Minibinder variants against a Sphingomonadales DUF6950 domain-containing protein

Target sequence: MKDLERRRLALEATANKYRGKVLDFHTADCVRMVRFHLLQMGHKPPTLPRYRSLTGAVRAMKAAGGLVAAFDAILPRIAPAMMLDADIAVIAGDGGDAALIRCGYKFMGWHQDHDEAVNLMVDLGNITAAWRA

Starting binder sequence: NSGDTILQSVDRLVREAKSPFELVNRVHMAFDEKGAQTSDAALILSEARAAHEKYSDPAHFRKNPEMGKVLMQSLTAYIELLESDVAEEERDAA

The predicted pose of the binder on its target:
Amino acid sequence: MKDLERRRLALEATANKYRGKVLDFHTADCVRMVRFHLLQMGHKPPTLPRYRSLTGAVRAMKAAGGLVAAFDAILPRIAPAMMLDADIAVIAGDGGDAALIRCGYKFMGWHQDHDEAVNLMVDLGNITAAWRA
Amino acid sequence: NSGDTILQSVDRLVREAKSPFELVNRVHMAFDEKGAQTSDAALILSEARAAHEKYSDPAHFRKNPEMGKVLMQSLTAYIELLESDVAEEERDAA
């Protein structure tokens, strides 16, 4: 299967599962979404530690050294302008780092102005780090 | 399809884009559109390489070097993806 088609199919599967879902650290958050997406891309990401709250998620990420370090451990870092569809970005938000998935000219995920997973416009200058998925 | 080559699209986008962000996004869309029109990865790759070669000259971006930087990064990413697809097709044909 060509890589571009694999990326498109993975994005479709991820959007079908998560777009429109309210942020809920029991079932639907950016880390769970990105892990599901990496599985659709054919990666073997590590299992998530158990957490069911914002505080639990923050503790789990701190133990991993942070969200950026967690992705550095499993995916190659790339410049933000090198992102293709299905690639991963981390942006800074008021409540901490958020992981997003490149989807066309927008990014899928949860961010400060939205309760539900949506496709967001993100300036390249605001991307803290990006990875090839 | 007898539509624009990747180079023709990039030439137009370099003239029209008002920011590095807009340029990268419109280049992405150009590759998506080309891929929808043809499955010939080797053809698309040759066109992407022509664009990369032309715009590797910094003279095109003297007044806005960031535009040149992000264009070359974006083209490099697509070239690497297309090189992988071409290599897979060659292995399957062998």

The 94-residue binder meets the DUF6950 protein mainly through its second and fourth helices. Helix 4 lies across a nonpolar patch made of target Ala81, Met82 and Leu84, and its acidic end reaches the target's N-terminal residues, Met1 to Asp3. Helix 2 covers the target's Met121 to Leu124 stretch and a more polar area around its Asp85, Arg102 and Tyr105.

All structures and outcomes here are computed, and none comes from measurement. Each mutant is built on and compared with the baseline, the best design up to that point. Mutations always refer to the binder.

Tyr78Val shrinks an aromatic residue on helix 4 that rests against target Leu84. The mutant scores far below the baseline. It has no reliably predicted binding mode, so there are no new contacts to inspect. Valine is probably too short to cover the leucine, and its β-branching is also less suited to a helix.

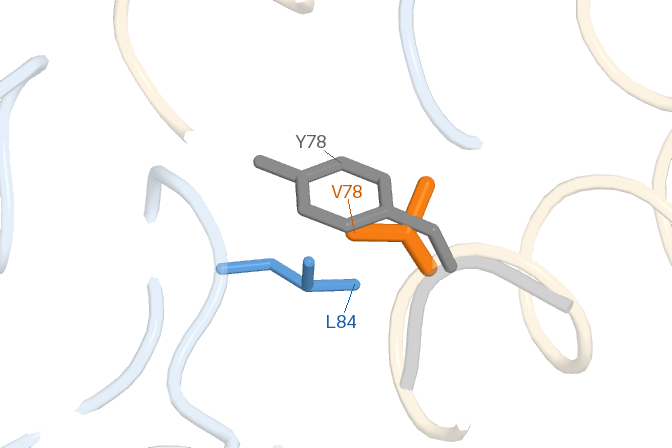
Tyr78Val beside target Leu84, with the old side chain in gray, the new one in orange and the target in blue. Here and below, any dashes link polar atoms that lie close in one sampled model; some don't hold up in repeat predictions, and the text doesn't count them.

Val24Met + Leu81Trp enlarges two nonpolar residues: Val24 touches target Ala81 and Leu124, and Leu81 touches target Asp3 and Leu84. The pair scores far below the baseline, and its placement on the target is uncertain. Crowding is plausible at either position, but the two effects cannot be separated.

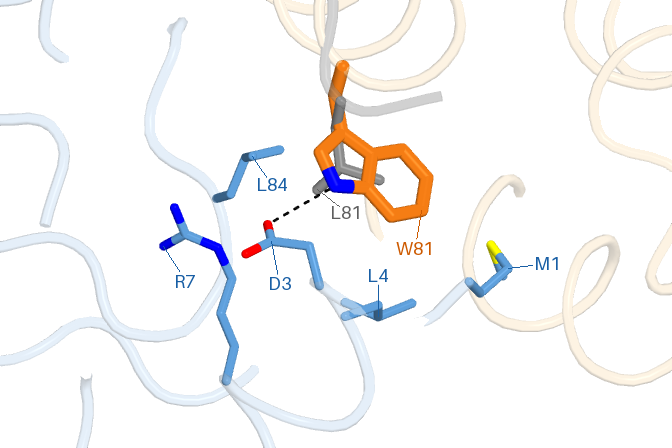
Leu81Trp among target Met1, Asp3, Leu4, Arg7 and Leu84.

Phe21Leu + Glu80Lys replaces the ring lying along target Met121 to Leu124 and reverses the charge of a residue that only grazes target Met82. This mutant scores far below the baseline. With no dependable model of the complex, either the altered packing or the charge reversal could be responsible.

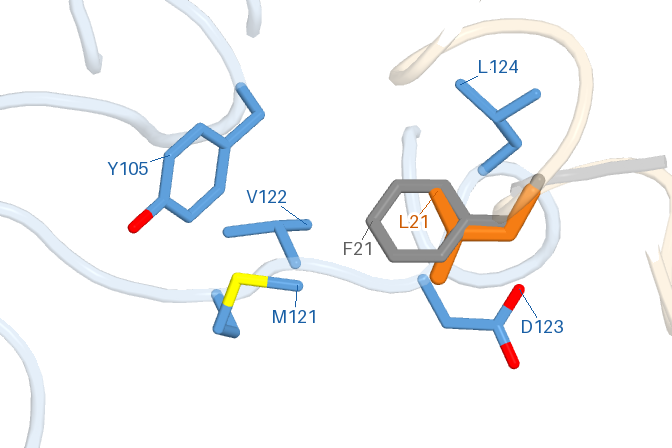
Phe21Leu with target Tyr105 and the Met121 to Leu124 stretch.

Gln73Phe puts an aromatic ring where glutamine lies against target Ala81 and Met82. It scores far below the baseline and finds no clear position on the target. Although both neighbors are nonpolar, the spot may need glutamine's shape or polar tip more than added hydrophobic surface.

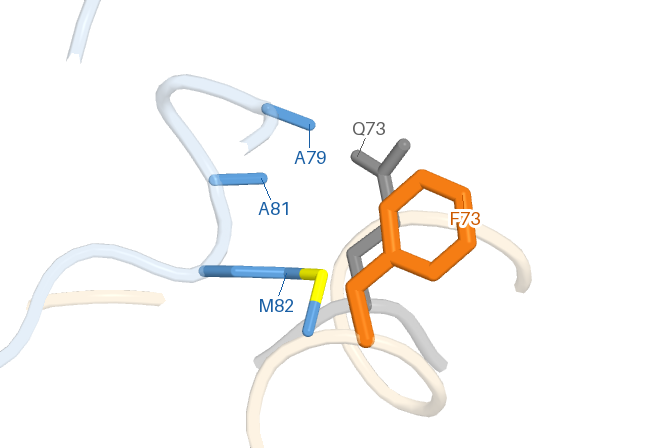
Gln73Phe near target Ala79, Ala81 and Met82.

Val70Ile adds one carbon to a helix 4 residue touching target Ala81. The mutant scores above the baseline and replaces it. Ile70 keeps that contact, while binder Phe31, Leu81 and Leu82 now meet target Met1. Binder Phe21 leaves target Leu124, and target Asp85 loses both its hydrogen bond with binder His28 and its unfavorable closeness to binder Asp32. A fuller fit against the small alanine may adjust how the helices sit.

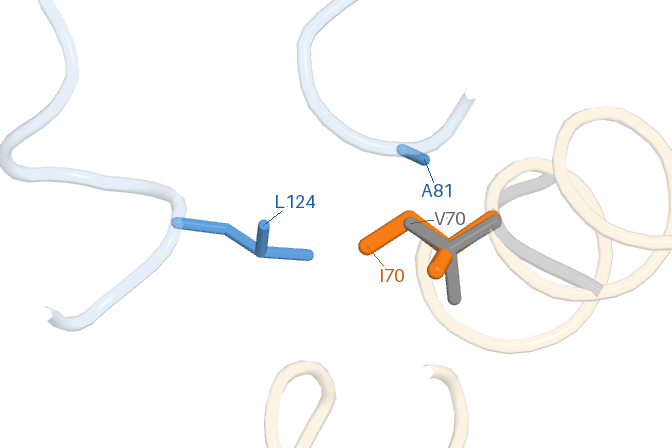
Val70Ile with target Ala81 and Leu124.

His28Asn, made with Ile70 now in place, changes a helix 2 residue that only brushes target Asp85 and Gly104. It scores far below the baseline, with no trustworthy bound arrangement. Such light contacts do not explain so large a drop.

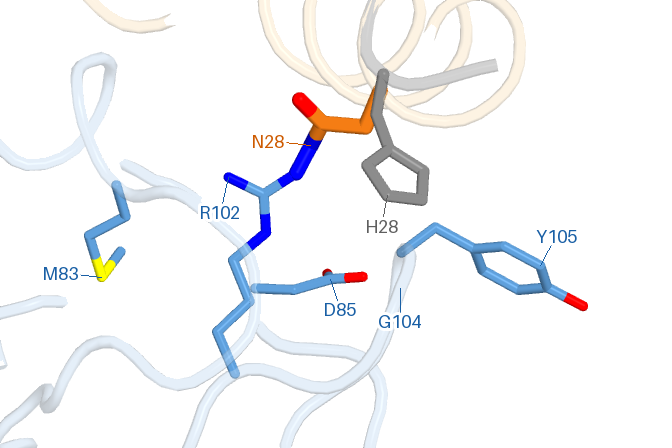
His28Asn near target Asp85, Arg102, Gly104 and Tyr105.

Tyr78Val is tried on the Ile70 background, where the tyrosine still leans on target Leu84. The result is a score far below the baseline and an unresolved binding mode. Ile70 apparently cannot make up for a short side chain at position 78.

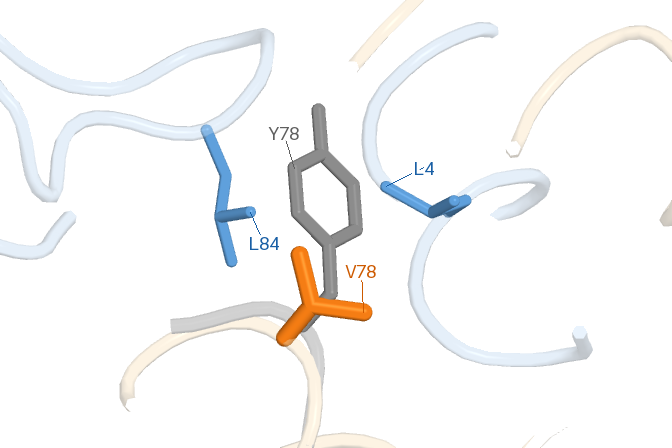
Tyr78Val laid onto the earlier design's pose, with target Leu4 and Leu84.

Phe31Val removes a helix 2 ring that contacts target Met1. It scores far below the baseline and cannot be placed with confidence. Lost contact with the methionine may contribute, though the ring could matter more for supporting the binder's own fold.

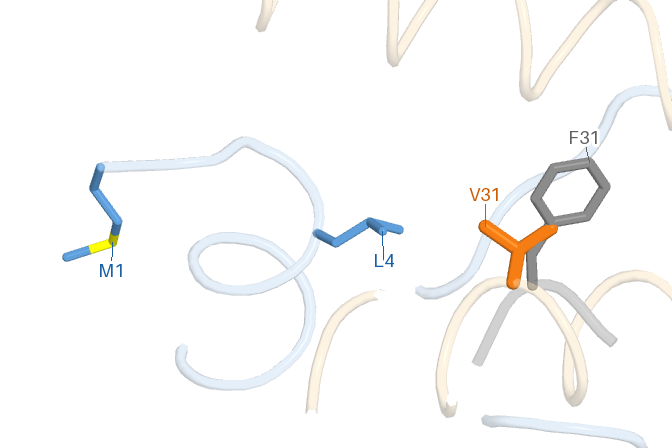
Phe31Val beside target Met1 and Leu4.

His28Tyr + Ile70Lys enlarges the residue skimming target Asp85 and Gly104 and puts a charge on the one touching target Ala81. Together they score far below the baseline, leaving the complex poorly defined. Lysine is an unlikely partner for alanine's methyl group and tyrosine may be too bulky, but neither is tested alone.

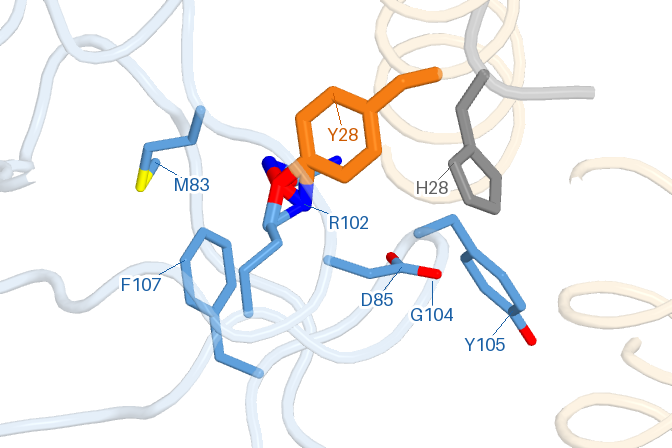
His28Tyr with target Asp85, Arg102, Gly104, Tyr105 and Phe107.

Ala77Val + Leu81Ile alters neighboring turns of helix 4. Ala77 sits against target Met82 and Leu84, and Leu81 against target Met1, Asp3, Leu4 and Leu84. The mutant scores far below the baseline, and no convincing complex emerges. Both new residues branch close to the backbone, which could strain the helix or hold it off the target.

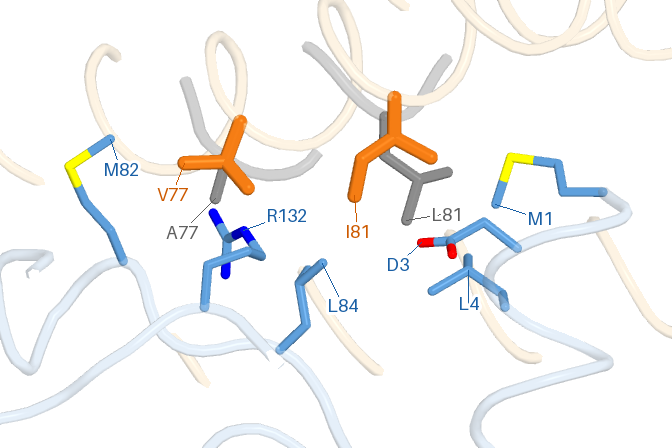
Ala77Val and Leu81Ile with target Met1, Asp3, Leu4, Met82 and Leu84.

Gln73Phe is made alongside Ile70, with the glutamine still touching target Ala81 and Met82. It scores far below this baseline too, again without a reliable placement. The same result on two backgrounds suggests that the ring suits this position poorly.

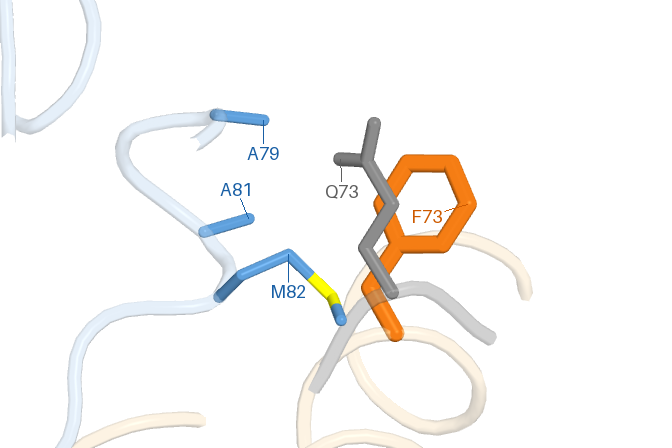
Gln73Phe and target Ala79, Ala81 and Met82.

Ile70Asn + Tyr78Glu brings an amide to the contact with target Ala81 and an acid to the contact with target Leu84. The combination scores far below the baseline, and its binding geometry is uncertain. Burying polar groups against nonpolar side chains is costly, which may account for the drop at either site.

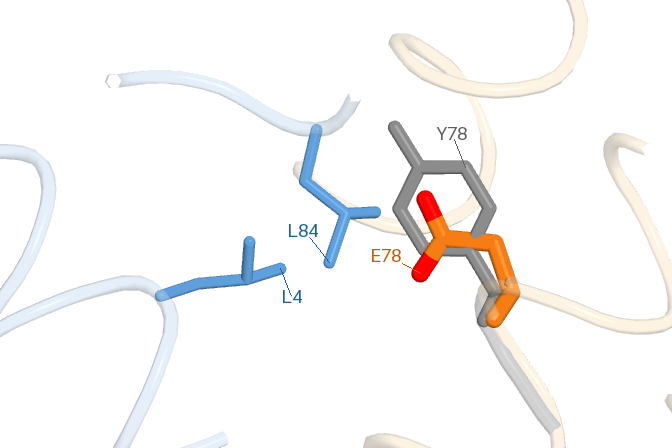
Tyr78Glu overlaid on the earlier design's pose, near target Leu4 and Leu84.

Asp85Asn neutralizes the binder aspartate that hydrogen-bonds to the backbone of target Lys2. This mutant scores far below the baseline and lacks a well-defined pose. Asparagine has nearly the same size and can still form hydrogen bonds, so the negative charge probably matters near the target's lysine and backbone NH groups.

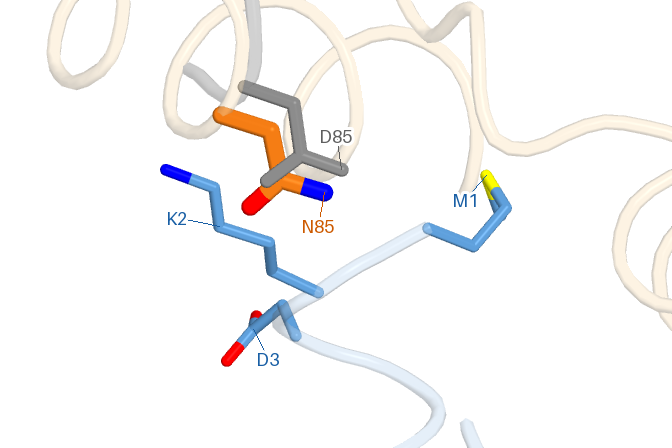
Binder Asp85Asn beside target Met1, Lys2 and Asp3.

Tyr78Trp + Leu82Ile enlarges the ring on target Leu84 and reshapes a residue touching target Met1. It scores below the baseline. Trp78 reaches target Leu4 as well as Leu84, and Ile82 stays on target Met1. Binder Phe21 and His28 gain contacts, but binder Val24, Phe31 and Gln73 lose target Ala81, Met1 and Met82, respectively. Those losses may outweigh the gains, though this mutant alone cannot assign them to either mutation.

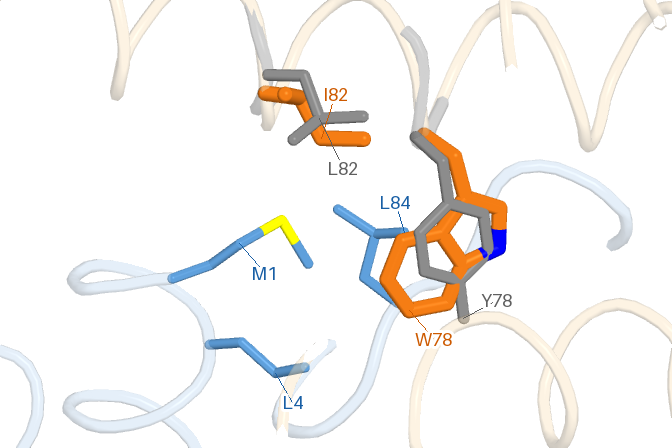
Tyr78Trp and Leu82Ile with target Met1, Leu4 and Leu84.

Gln73Met offers target Ala81 and Met82 a flexible, nonpolar side chain about as long as the glutamine they touch. It scores below the baseline, and where it sits on the target is unclear. The drop is smaller than with phenylalanine, consistent with both a slim shape and a polar end being useful here.

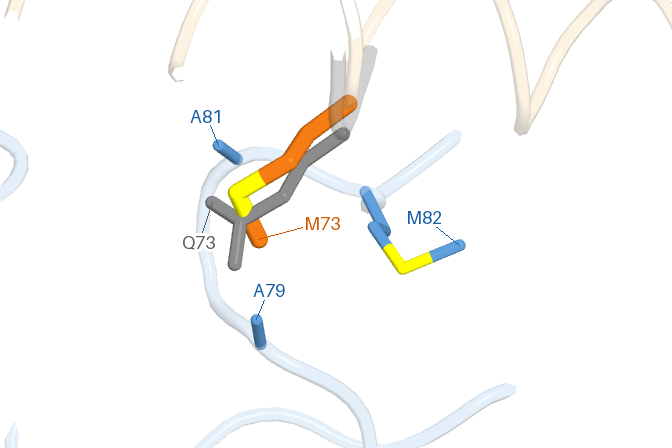
Gln73Met next to target Ala79, Ala81 and Met82.

Val24Trp + Leu81Ser adds bulk where valine meets target Ala81 and Leu124, and trims the leucine that meets target Met1, Asp3, Leu4 and Leu84. The pair scores far below the baseline, with no credible bound model. One site may be overfilled, the other underfilled, or both.

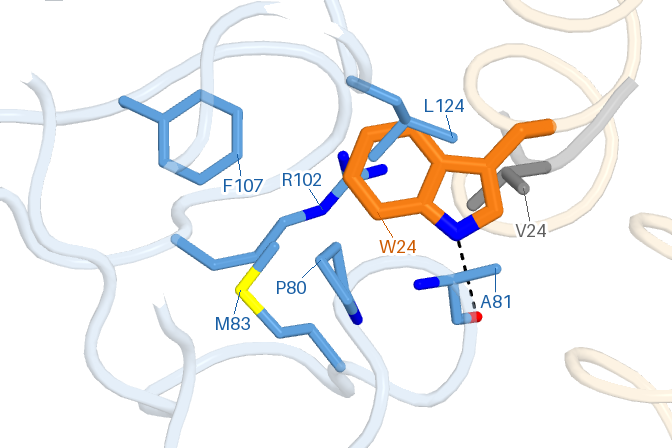
Val24Trp among target Pro80, Ala81, Met83, Arg102, Phe107 and Leu124.

Tyr78Trp on its own changes the ring against target Leu84 and leaves binder Leu82 intact. It scores far above the baseline and is carried forward with Ile70. Trp78 stays on target Leu84 as the binder shifts: its His28 joins that contact, its Phe21 moves from target Met121 to Leu124 and Gly125, and its Phe31 and Leu81 leave target Met1. The broader ring likely covers the leucine better. The comparison also points to Leu82Ile as the liability in the earlier pair.

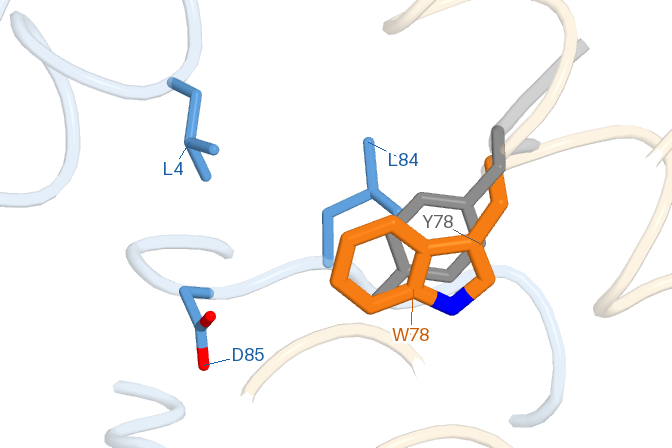
Tyr78Trp with target Leu4, Leu84 and Asp85.

Leu81Arg places a long, positive side chain where leucine rests on target Leu84. The mutant scores far below the baseline. Arg81 touches target Leu4 and Leu84 and forms a salt bridge with target Asp3, but also approaches the like charge of target Arg7. Binder Trp78 gains target Leu4, while binder Gln73 loses target Met82 and binder Ala77 loses target Leu84. Repulsion and looser packing probably cost more than the salt bridge returns.

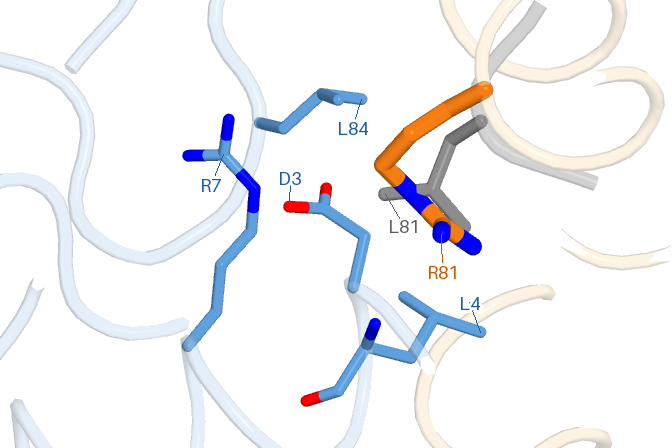
Leu81Arg among target Asp3, Leu4, Arg7 and Leu84.

Phe21Thr + Gly35Leu swaps the ring on target Leu124 and Gly125 for a small polar residue and adds a side chain where glycine has no consistent target contact. It scores above the baseline and takes its place. Thr21 lies against target Asp123 and hydrogen-bonds to it and to the backbone of target Leu124, while Leu35 reaches target Leu4. Binder His28 loses contact with target Arg102, and binder Ser39 loses its backbone hydrogen bond to target Lys2. The gain could come from the new hydrogen bonds, the leucine contact or a steadier helix without glycine.

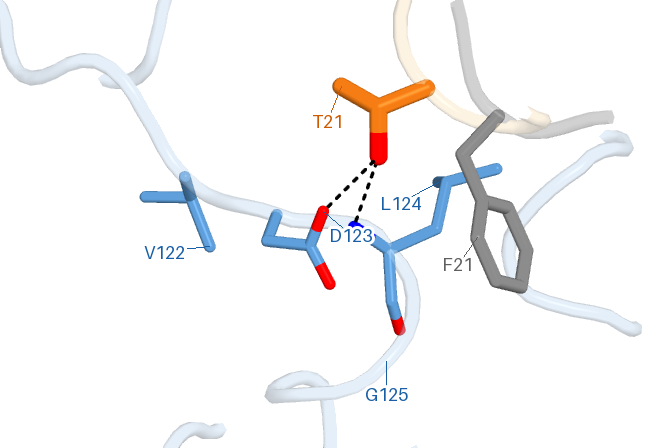
Phe21Thr beside target Val122, Asp123, Leu124 and Gly125.

The best design overall is Phe21Thr + Gly35Leu + Val70Ile + Tyr78Trp. It scores far above the start, and its interface is predicted with confidence.

Final binder sequence: NSGDTILQSVDRLVREAKSPTELVNRVHMAFDEKLAQTSDAALILSEARAAHEKYSDPAHFRKNPEMGKILMQSLTAWIELLESDVAEEERDAA

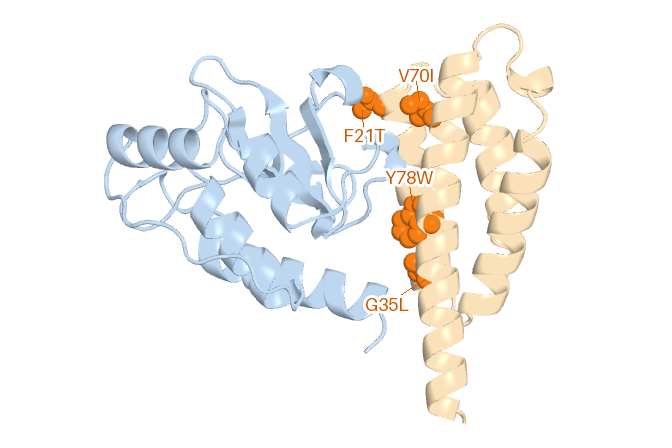
The whole final complex, with the target in pale blue, the binder in pale orange and side chains that differ from the start as orange spheres.

The predictions favor a closely fitted, mostly nonpolar face over target Ala81, Met82 and Leu84. The clearest preferences in the binder are a large aromatic at 78, with tryptophan ahead of tyrosine, and isoleucine over valine at 70. Glutamine at 73 outranks both nonpolar replacements. Binder Val24, Ala77 and Leu81 complete this face, though the evidence for the first two comes only from paired mutations.

Around that patch, the predictions favor an acidic end to helix 4, with binder Asp85 hydrogen-bonding to the target's N-terminal backbone and binder Glu89 pairing with target Lys2. On helix 2, the best design hydrogen-bonds to target Asp85 through His28 and to target Arg102 through Asn25, and it retains Phe31. Its Thr21 at target Asp123 and Leu35 at target Leu4 are supported only as a pair. The changes to avoid in the binder are valine at 31 or 78, asparagine at 28 or 85, phenylalanine or methionine at 73, arginine at 81, and isoleucine at 82 alongside Trp78.